The target is adenylate kinase from Bacteroidales: MKRAIVIGCPGAGKSTFSRKLSAKTGFPLHYLDMIWHLPDRTTLSREEFVERLQGIMSGDQWIIDGNYLHTLPMRLNRCDTVFFFDLPLDLCLAGAEERFGKRREDMPWTDNEMNPEFRQWIVDFPTQQLPVIRKLLSERINDVNVFTFRSRTEADNFIANLENLI

The starting design is a minibinder of 79 residues: RYLSKEEISAFFRFQMYYYGGYYPFVDNQDVREVINRAFAEGKSIEEALAEAAAYFRSKGLSEHQIEFLLEELRKFLNQ

A model of the two together, with the target as the first chain:
């Protein structure tokens, strides 16, 4: 494992896993949310975002955390490993709600509460995002290592056993 | 052309899940009302989008965010 992506339902625990993975491997960690979003709540241009992402992926070792589905095919072309967080929806909603009003390492700003549109976006993950993710991953089954976590415990167990897999 | 409550909500949900477009200060129904009012006055899609741009600017979106949203709205309205 040299080039990893971490994807899945918002609130599932991706950023916690990504930090633990980075600490264990020494690979630089990049949060797509920290690249895309600016402190004034605007964003990079789409072209700047893709350029920054391509620069990161030119390296030999990295961890990239985030969904941003329009860029997933290019990340899949460069990664050797995928960590896919496929948790039950209610755990993802609870995790996302728990983070509001708190400072986070993976965002340049803080929201005080979850608005209804953001909540609906998470509720829609199984029907809108998951089929796209599953299709793209199925096309890589022979050349990319995919680890699917259905609980946070499975993710923690992976980190605990990581030296046995490198 | 008439933009339903459901259509504008679906548009903004797609922006969020596909592009990461998160616009917490934009009210989806305000955008809908701006566009539909323009159409009721007989204005073109481009004129309606110009009014939506003014609304987005008033909510603090940057010019490149506005330009991208207008392009996406243009495609959506032409369906």
């Amino acid at each position: 494992m040299k080039r990893a992506i971490v994807i899945g339902c918002p609130g599932a625990g991706k950023s916690t896993f990504s930090r633990k993975l980075s600490a264990k491997t020494g690979f630089p960690l990049h949060y797509l949310d920290m690249i895309w979003h600016l402190p004034d709540r605007t964003t990079l241009s789409r072209e700047e975002f893709v350029e920054r992402l391509q620069g990161i992926m030119s390296g030999d070792q990295w961890i990239i955390d985030g969904n941003y589905l329009h860029t997933l095919p290019m990340r899949l072309n460069r990664c050797d490993t995928v960590f896919f967080f496929d948790l039950p929806l209610d755990l993802c909603l609870a995790g996302a709600e728990e983070r509001f009003g708190k400072r986070r390492e993976d965002m340049p700003w803080t929201d005080n509460e979850m608005n209804p549109e953001f909540r609906q976006w998470i509720v829609d993950f199984p029907t809108q995002q998951l089929p796209v993710i599953r299709k793209l991953l199925s096309e890589r089954i022979n050349d990319v290592n995919v680890f699917t976590f259905r609980s946070r415990t499975e993710a923690d167990n992976f980190i605990a056993n990581l030296e046995n897999l490198i | 052309r008439y933009l339903s409550k459901e259509e504008i909500s679906a548009f903004f949900r797609f922006q969020m899940y596909y592009y990461g477009g998160y616009y917490p200060f934009v009210d989806n129904q305000d955008v809908r009302e701006v566009i539909n009012r323009a159409f009721a006055e007989g204005k073109s899609i481009e004129e309606a989008l110009a009014e939506a741009a003014a609304y987005f600017r008033s909510k603090g979106l940057s010019e490149h965010q506005i330009e991208f949203l207008l392009e996406e709205l243009r495609k959506f309205l032409n369906q």

The binder's first helix lies against target Leu69, His70 and a stretch running from Phe118 to Gln129. The loop after that helix reaches target Trp36, Arg41 and the region around Trp109, while the fourth helix meets target residues Thr42 to Arg46. Every structure and binding effect described here is predicted by computation, not measured. Each variant is made from the best design so far, the incumbent, and compared with it.

What does Tyr17Leu + Gly60Gln do to the starting design?

It makes binding less likely, by the model. Binder Tyr17, in the first helix, rests against target Trp121, Gln128 and Gln129 and hydrogen-bonds to Gln128, while loop residue Gly60 only grazes target Thr42. Leucine has neither the ring nor the hydroxyl, which may be the cost, but the variant has no reliable pose and the two mutations cannot be judged separately.

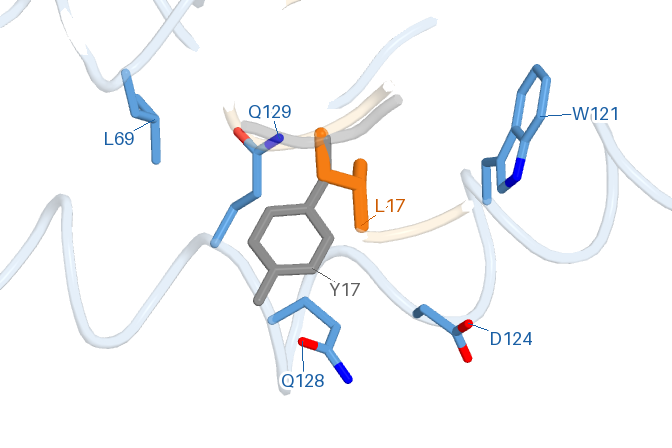
Tyr17Leu, with the old side chain in gray, the new one in orange, and target residues including Trp121, Gln128 and Gln129 in blue. Dashes in these pictures mark polar contacts in a single prediction; the discussion ignores those that don't recur across predictions.

How does Phe68Trp fare?

The calculation is about indifferent to it, so the incumbent stays. In the binder's fourth helix, either aromatic ring lies against target Arg46, and the larger one finds no new partner. Elsewhere, binder Arg13 loses touch with target Gln120.

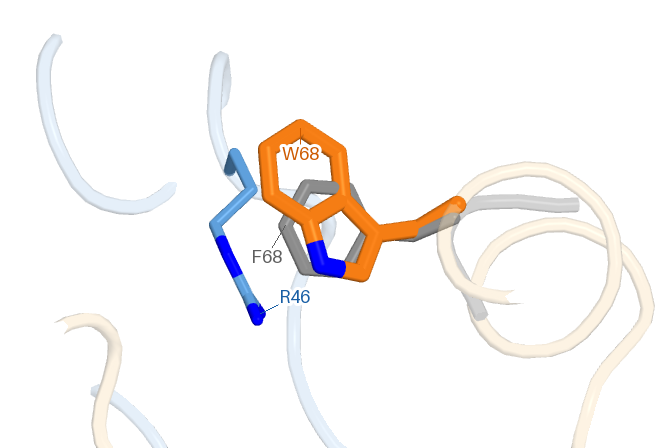
Phe68Trp beside target Arg46.

What happens with Met16Phe?

This variant is disfavored. Met16, in the binder's first helix, nestles against the rings of target Phe118 and Trp121. Phenylalanine is also hydrophobic, but the model cannot place the binder with confidence once it is there. A flexible methionine may fit these rings in a way that a rigid side chain cannot.

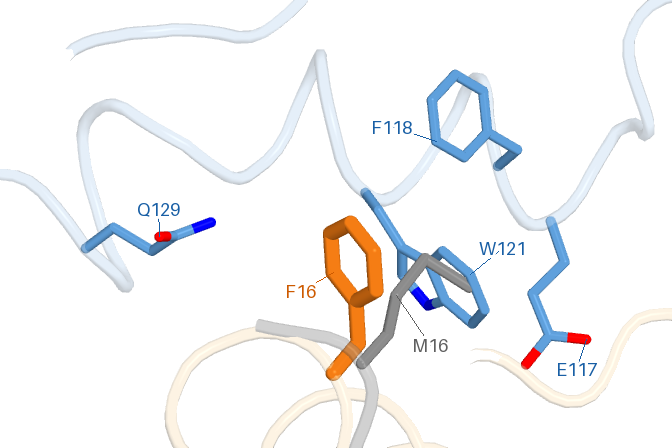
Met16Phe with target Glu117, Phe118, Trp121 and Gln129.

And with Met16Ala?

The model finds it less likely to bind, and the pose is uncertain. Alanine is probably too short to reach target Phe118 and Trp121 as methionine does. Taken with the phenylalanine result, this suggests that the position needs both reach and a suitable shape.

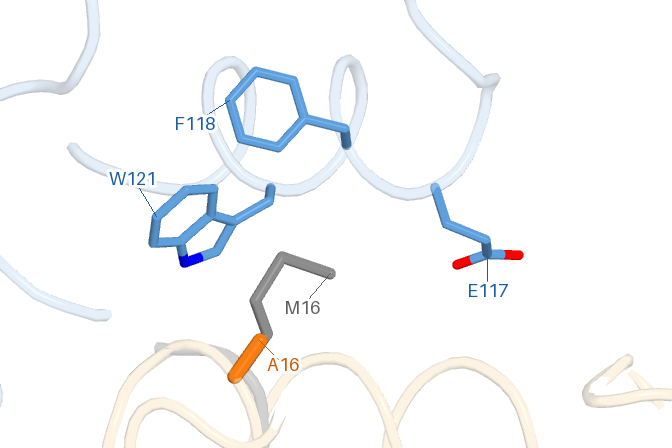
Met16Ala with target Glu117, Phe118 and Trp121.

What is the effect of Arg13Tyr + Gly20Tyr?

The calculation disfavors the pair. Binder Arg13, in the first helix, touches target Gln120 and forms a salt bridge with Asp124, and Gly20, just past the helix, hydrogen-bonds through its backbone to target Trp36. One mutation removes a charge and the other adds a ring where there was no side chain. No dependable pose results, and either could be responsible.

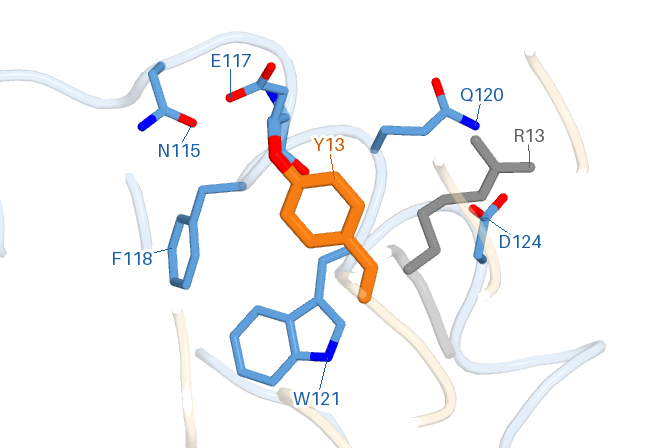
Arg13Tyr among target residues including Gln120, Trp121 and Asp124.

How does the design respond to Phe25Leu?

It is about as likely to bind as before, by the model, and the mutation is not kept. Binder loop residue Phe25 leans on target Arg41, whereas leucine makes no lasting contact with the target. That contact therefore seems to contribute little.

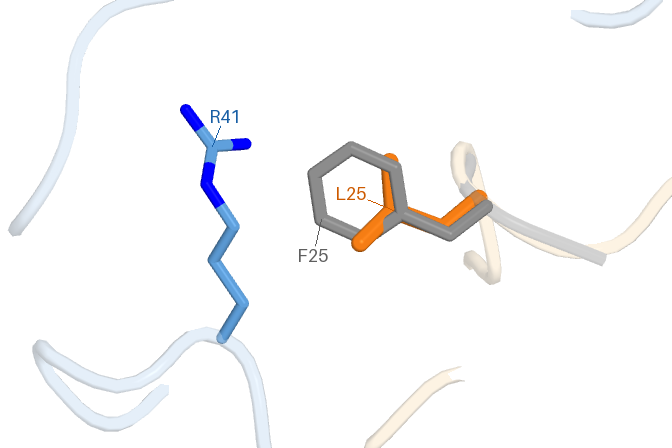
Phe25Leu near target Arg41.

What comes of Tyr22Phe?

Predicted binding becomes less likely. Tyr22, in the same binder loop, sets its ring against target Trp109 and Phe118 and hydrogen-bonds to Asp111 and Asn115. Phenylalanine lacks only the hydroxyl, so hydrogen bonding from this position probably matters, although the variant's pose is too uncertain to confirm it.

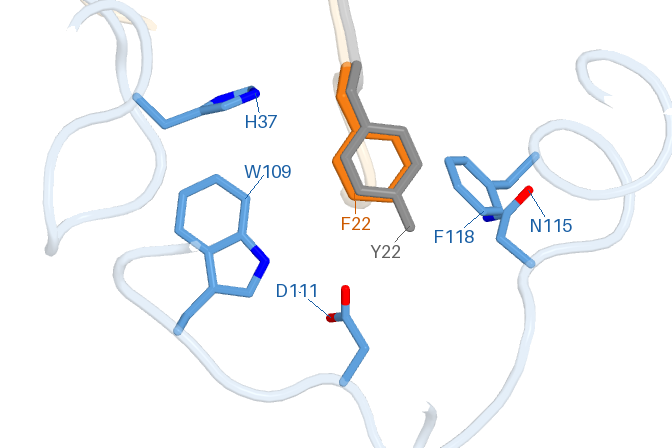
Tyr22Phe with target His37, Trp109, Asp111, Asn115 and Phe118.

What about Tyr22Asn + Phe68Gln?

This combination is disfavored. Both binder positions trade a ring for a polar amide, and no trustworthy pose emerges. Asparagine can hydrogen-bond but may fall short of tyrosine's partners, and glutamine offers target Arg46 no aromatic face. The share of each mutation is unknown.

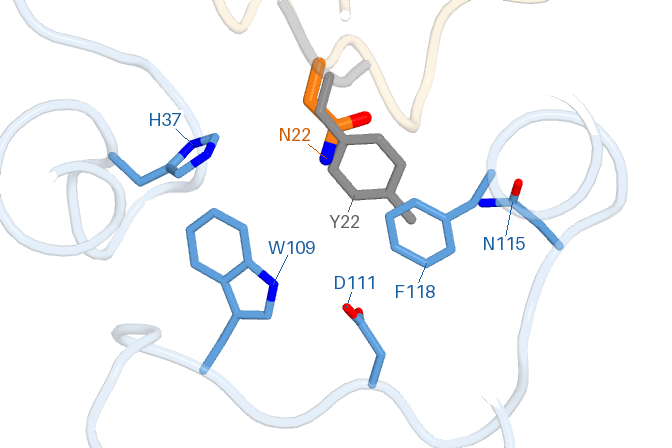
Tyr22Asn among target residues including Trp109, Asp111 and Asn115.

How does Gly20Phe compare with the incumbent?

It is less likely to bind, by the model. Binder Gly20 brings the backbone close enough to hydrogen-bond to target Trp36, while the variant has no settled placement. A bulky ring may crowd this approach or strain the loop, which would also fit the earlier variant containing Gly20Tyr.

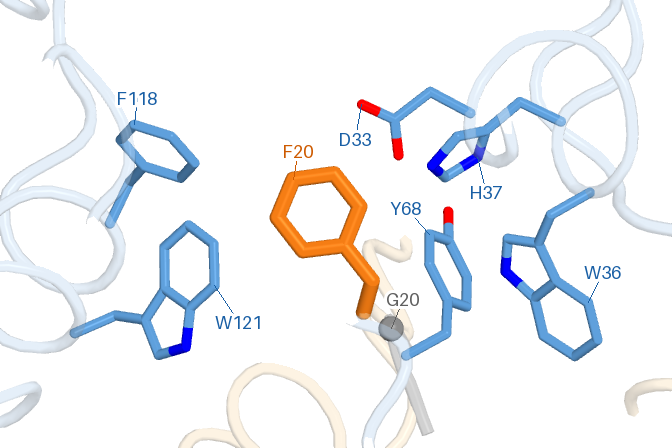
Gly20Phe among target residues including Trp36, His37 and Tyr68.

What does His64Arg do?

The calculation disfavors it. His64, in the binder's fourth helix, hydrogen-bonds to the backbone of target Thr43 and sits against Leu44 and Ser45. Arginine's contacts cannot be read with confidence. It can donate hydrogen bonds too, but its long, charged side chain may be a poor substitute for a compact ring so near the target's backbone.

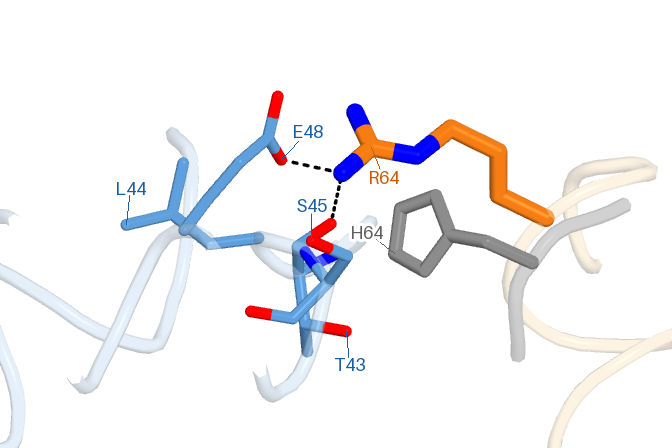
His64Arg with target Thr43, Leu44, Ser45 and Glu48.

Where does Phe68Leu leave the design?

It leaves it less likely to bind, by the model, and without a clear pose. Binder Phe68 lies against target Arg46. Since tryptophan is tolerated here and leucine is not, the useful feature is probably an aromatic face, which can interact with arginine's flat, positively charged group.

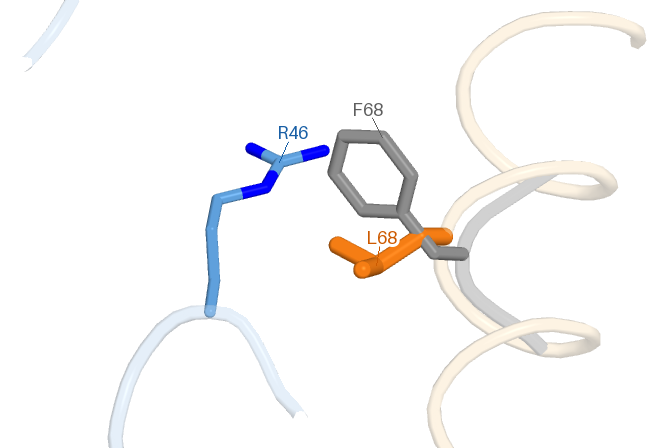
Phe68Leu beside target Arg46.

How does Tyr19Val turn out?

It is strongly disfavored. Tyr19, at the end of the binder's first helix, contacts target His70, and the valine variant cannot be placed reliably. Valine is short, branched near the backbone and less suited to helices, so it might disturb neighboring residues as well. The His70 contact alone does not explain so large a loss.

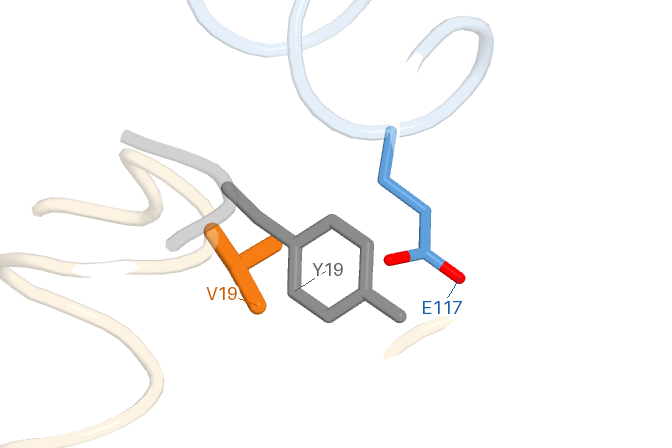
Tyr19Val, with the old binder laid onto the new pose and target Glu117 drawn.

What does the model make of Tyr17His?

It sees little difference, and the incumbent stands. Histidine keeps tyrosine's contacts with target Trp121, Gln128 and Gln129, adds Asp124, and hydrogen-bonds to Trp121 and Gln129 in place of Gln128. Next door, binder Tyr18 loses a backbone hydrogen bond to target His70. The gains and losses appear to balance.

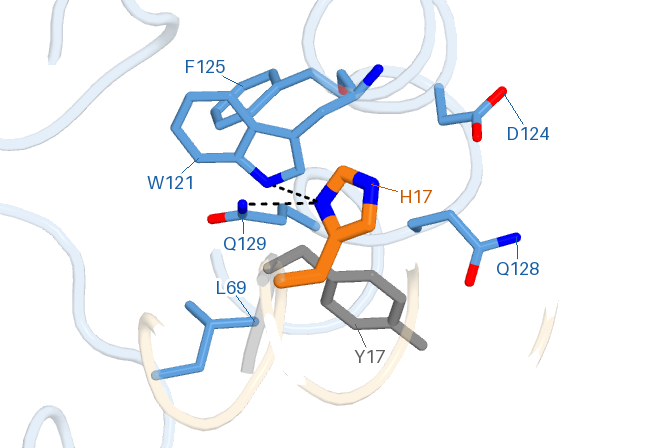
Tyr17His among target residues including Trp121, Asp124, Gln128 and Gln129.

And of Tyr17Trp?

This variant is favored and becomes the incumbent. Tryptophan still meets target Trp121, Gln128 and Gln129 and now reaches Leu69, though the hydrogen bond to Gln128 is gone. The broader ring plausibly covers more nonpolar surface, and that seems to outweigh the lost bond.

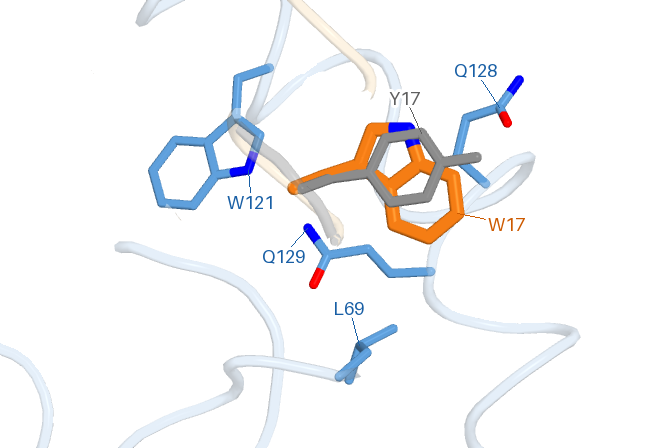
Tyr17Trp with target Leu69, Trp121, Gln128 and Gln129.

With Trp17 in place, what does Met16Trp + Tyr22Lys do?

Binding becomes far less likely, by the model, and neither mutation is kept. Binder Met16 fits against target Phe118 and Trp121, while Tyr22 touches Trp109 and hydrogen-bonds to Asp111 and Asn115. The variant yields no credible pose. Tryptophan may be too bulky, and lysine lacks tyrosine's ring and hydroxyl. Each position is sensitive when mutated alone, so the loss cannot be assigned to just one.

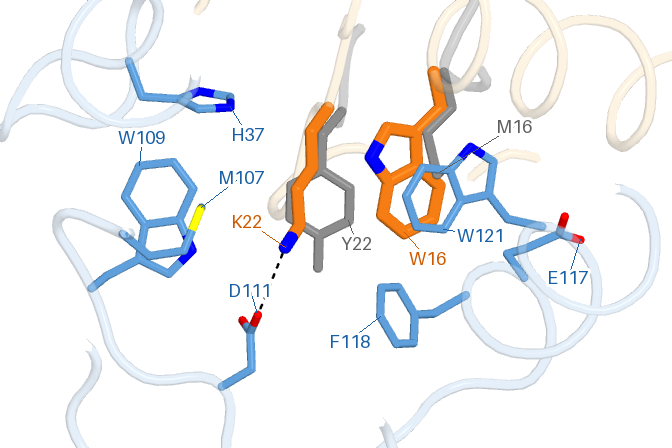
Met16Trp + Tyr22Lys among target residues including Trp109, Asp111, Phe118 and Trp121.

How does Gln65Glu + Phe68Trp fare?

The calculation favors it, and both fourth-helix mutations join Trp17 in the incumbent. Like the glutamine it replaces, binder Glu65 touches target Thr42 and hydrogen-bonds to Thr43, but it adds a bond to the Thr43 backbone. Trp68 takes over the contact with target Arg46. Meanwhile, binder Trp17 gains a hydrogen bond to target Gln128 and loses contact with Trp121.

Phe68Trp alone makes little difference in the starting design, which points toward the glutamate, whose negative charge may suit a stretch flanked by target Arg41 and Arg46. However, the background now differs and Gln65Glu is not tested alone, so the gain belongs to the pair.

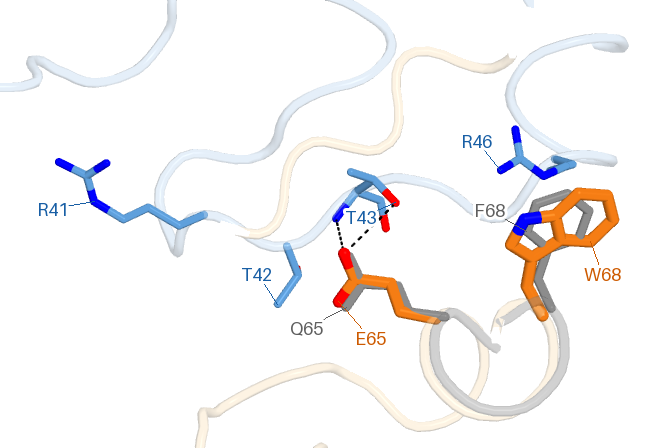
Gln65Glu + Phe68Trp with target Arg41, Thr42, Thr43 and Arg46.

What happens with Asn28Phe?

The variant is more likely to bind, by the model, and replaces the incumbent. Asn28, in the binder's second helix, hydrogen-bonds to target Glu117, whereas phenylalanine lies against that residue, perhaps covering the carbon portion of its side chain. Other contacts shift too. Binder Tyr22 gives up its hydrogen bonds to target Asp111 and Asn115, settles against His37 and Arg41, and hydrogen-bonds to Arg41. Binder Arg13 loses its salt bridge with target Asp124. The benefit could come from the new ring, the rearrangement or both.

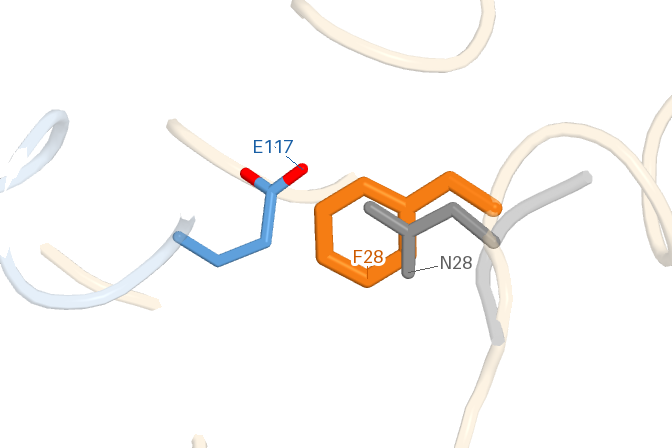
Asn28Phe beside target Glu117.

Which design is best overall?

It carries Tyr17Trp + Asn28Phe + Gln65Glu + Phe68Trp, and the model finds it far more likely to bind than the starting design, with a confidently predicted interface.

Its sequence is: RYLSKEEISAFFRFQMWYYGGYYPFVDFQDVREVINRAFAEGKSIEEALAEAAAYFRSKGLSEHEIEWLLEELRKFLNQ

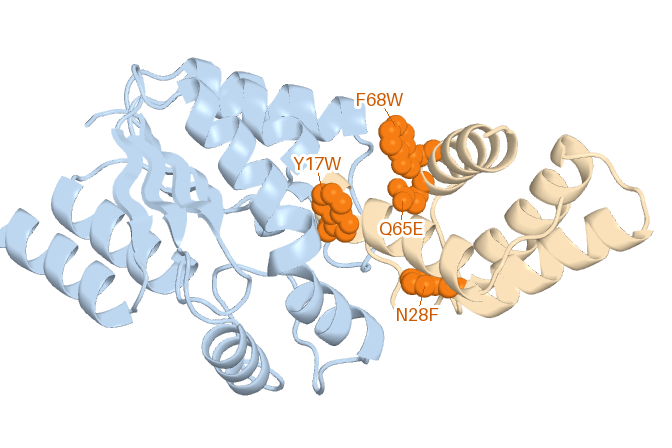
The whole final complex, with the target in pale blue, the binder in pale orange, and the side chains that differ from the start as orange spheres.

What does this target want from a binder?

On the first helix, the predictions favor a broad aromatic side chain at binder position 17. Tryptophan does best, and in the final complex it meets target Leu69, Gln128, Gln129 and Val132 and hydrogen-bonds to Gln128. Beside it, they favor flexible Met16 against target Glu117 and Trp121, and Tyr19 against His70. Binder Tyr18, which is never mutated, makes backbone-to-backbone hydrogen bonds with target Leu69 and His70.

Beyond that helix, they favor glycine at 20, bonded through its backbone to target Trp36, and phenylalanine at 28, against target Glu117. Position 22 appears to need a ring that can also hydrogen-bond, although its partners can change. On the fourth helix, they favor histidine at 64 by the target's Thr43 backbone, and glutamate at 65 together with an aromatic ring at 68. In the final complex both of these engage target Arg46, Glu65 through a salt bridge and Trp68 by lying against it.

The predictions argue against alanine or a rigid ring at 16, valine at 19, bulk at 20, loss of the hydroxyl at 22, arginine at 64 and a nonaromatic side chain at 68. Not every modelled contact needs preserving, however: binder Phe25 gives way to leucine with little effect, and the best design does without the salt bridge from binder Arg13 to target Asp124.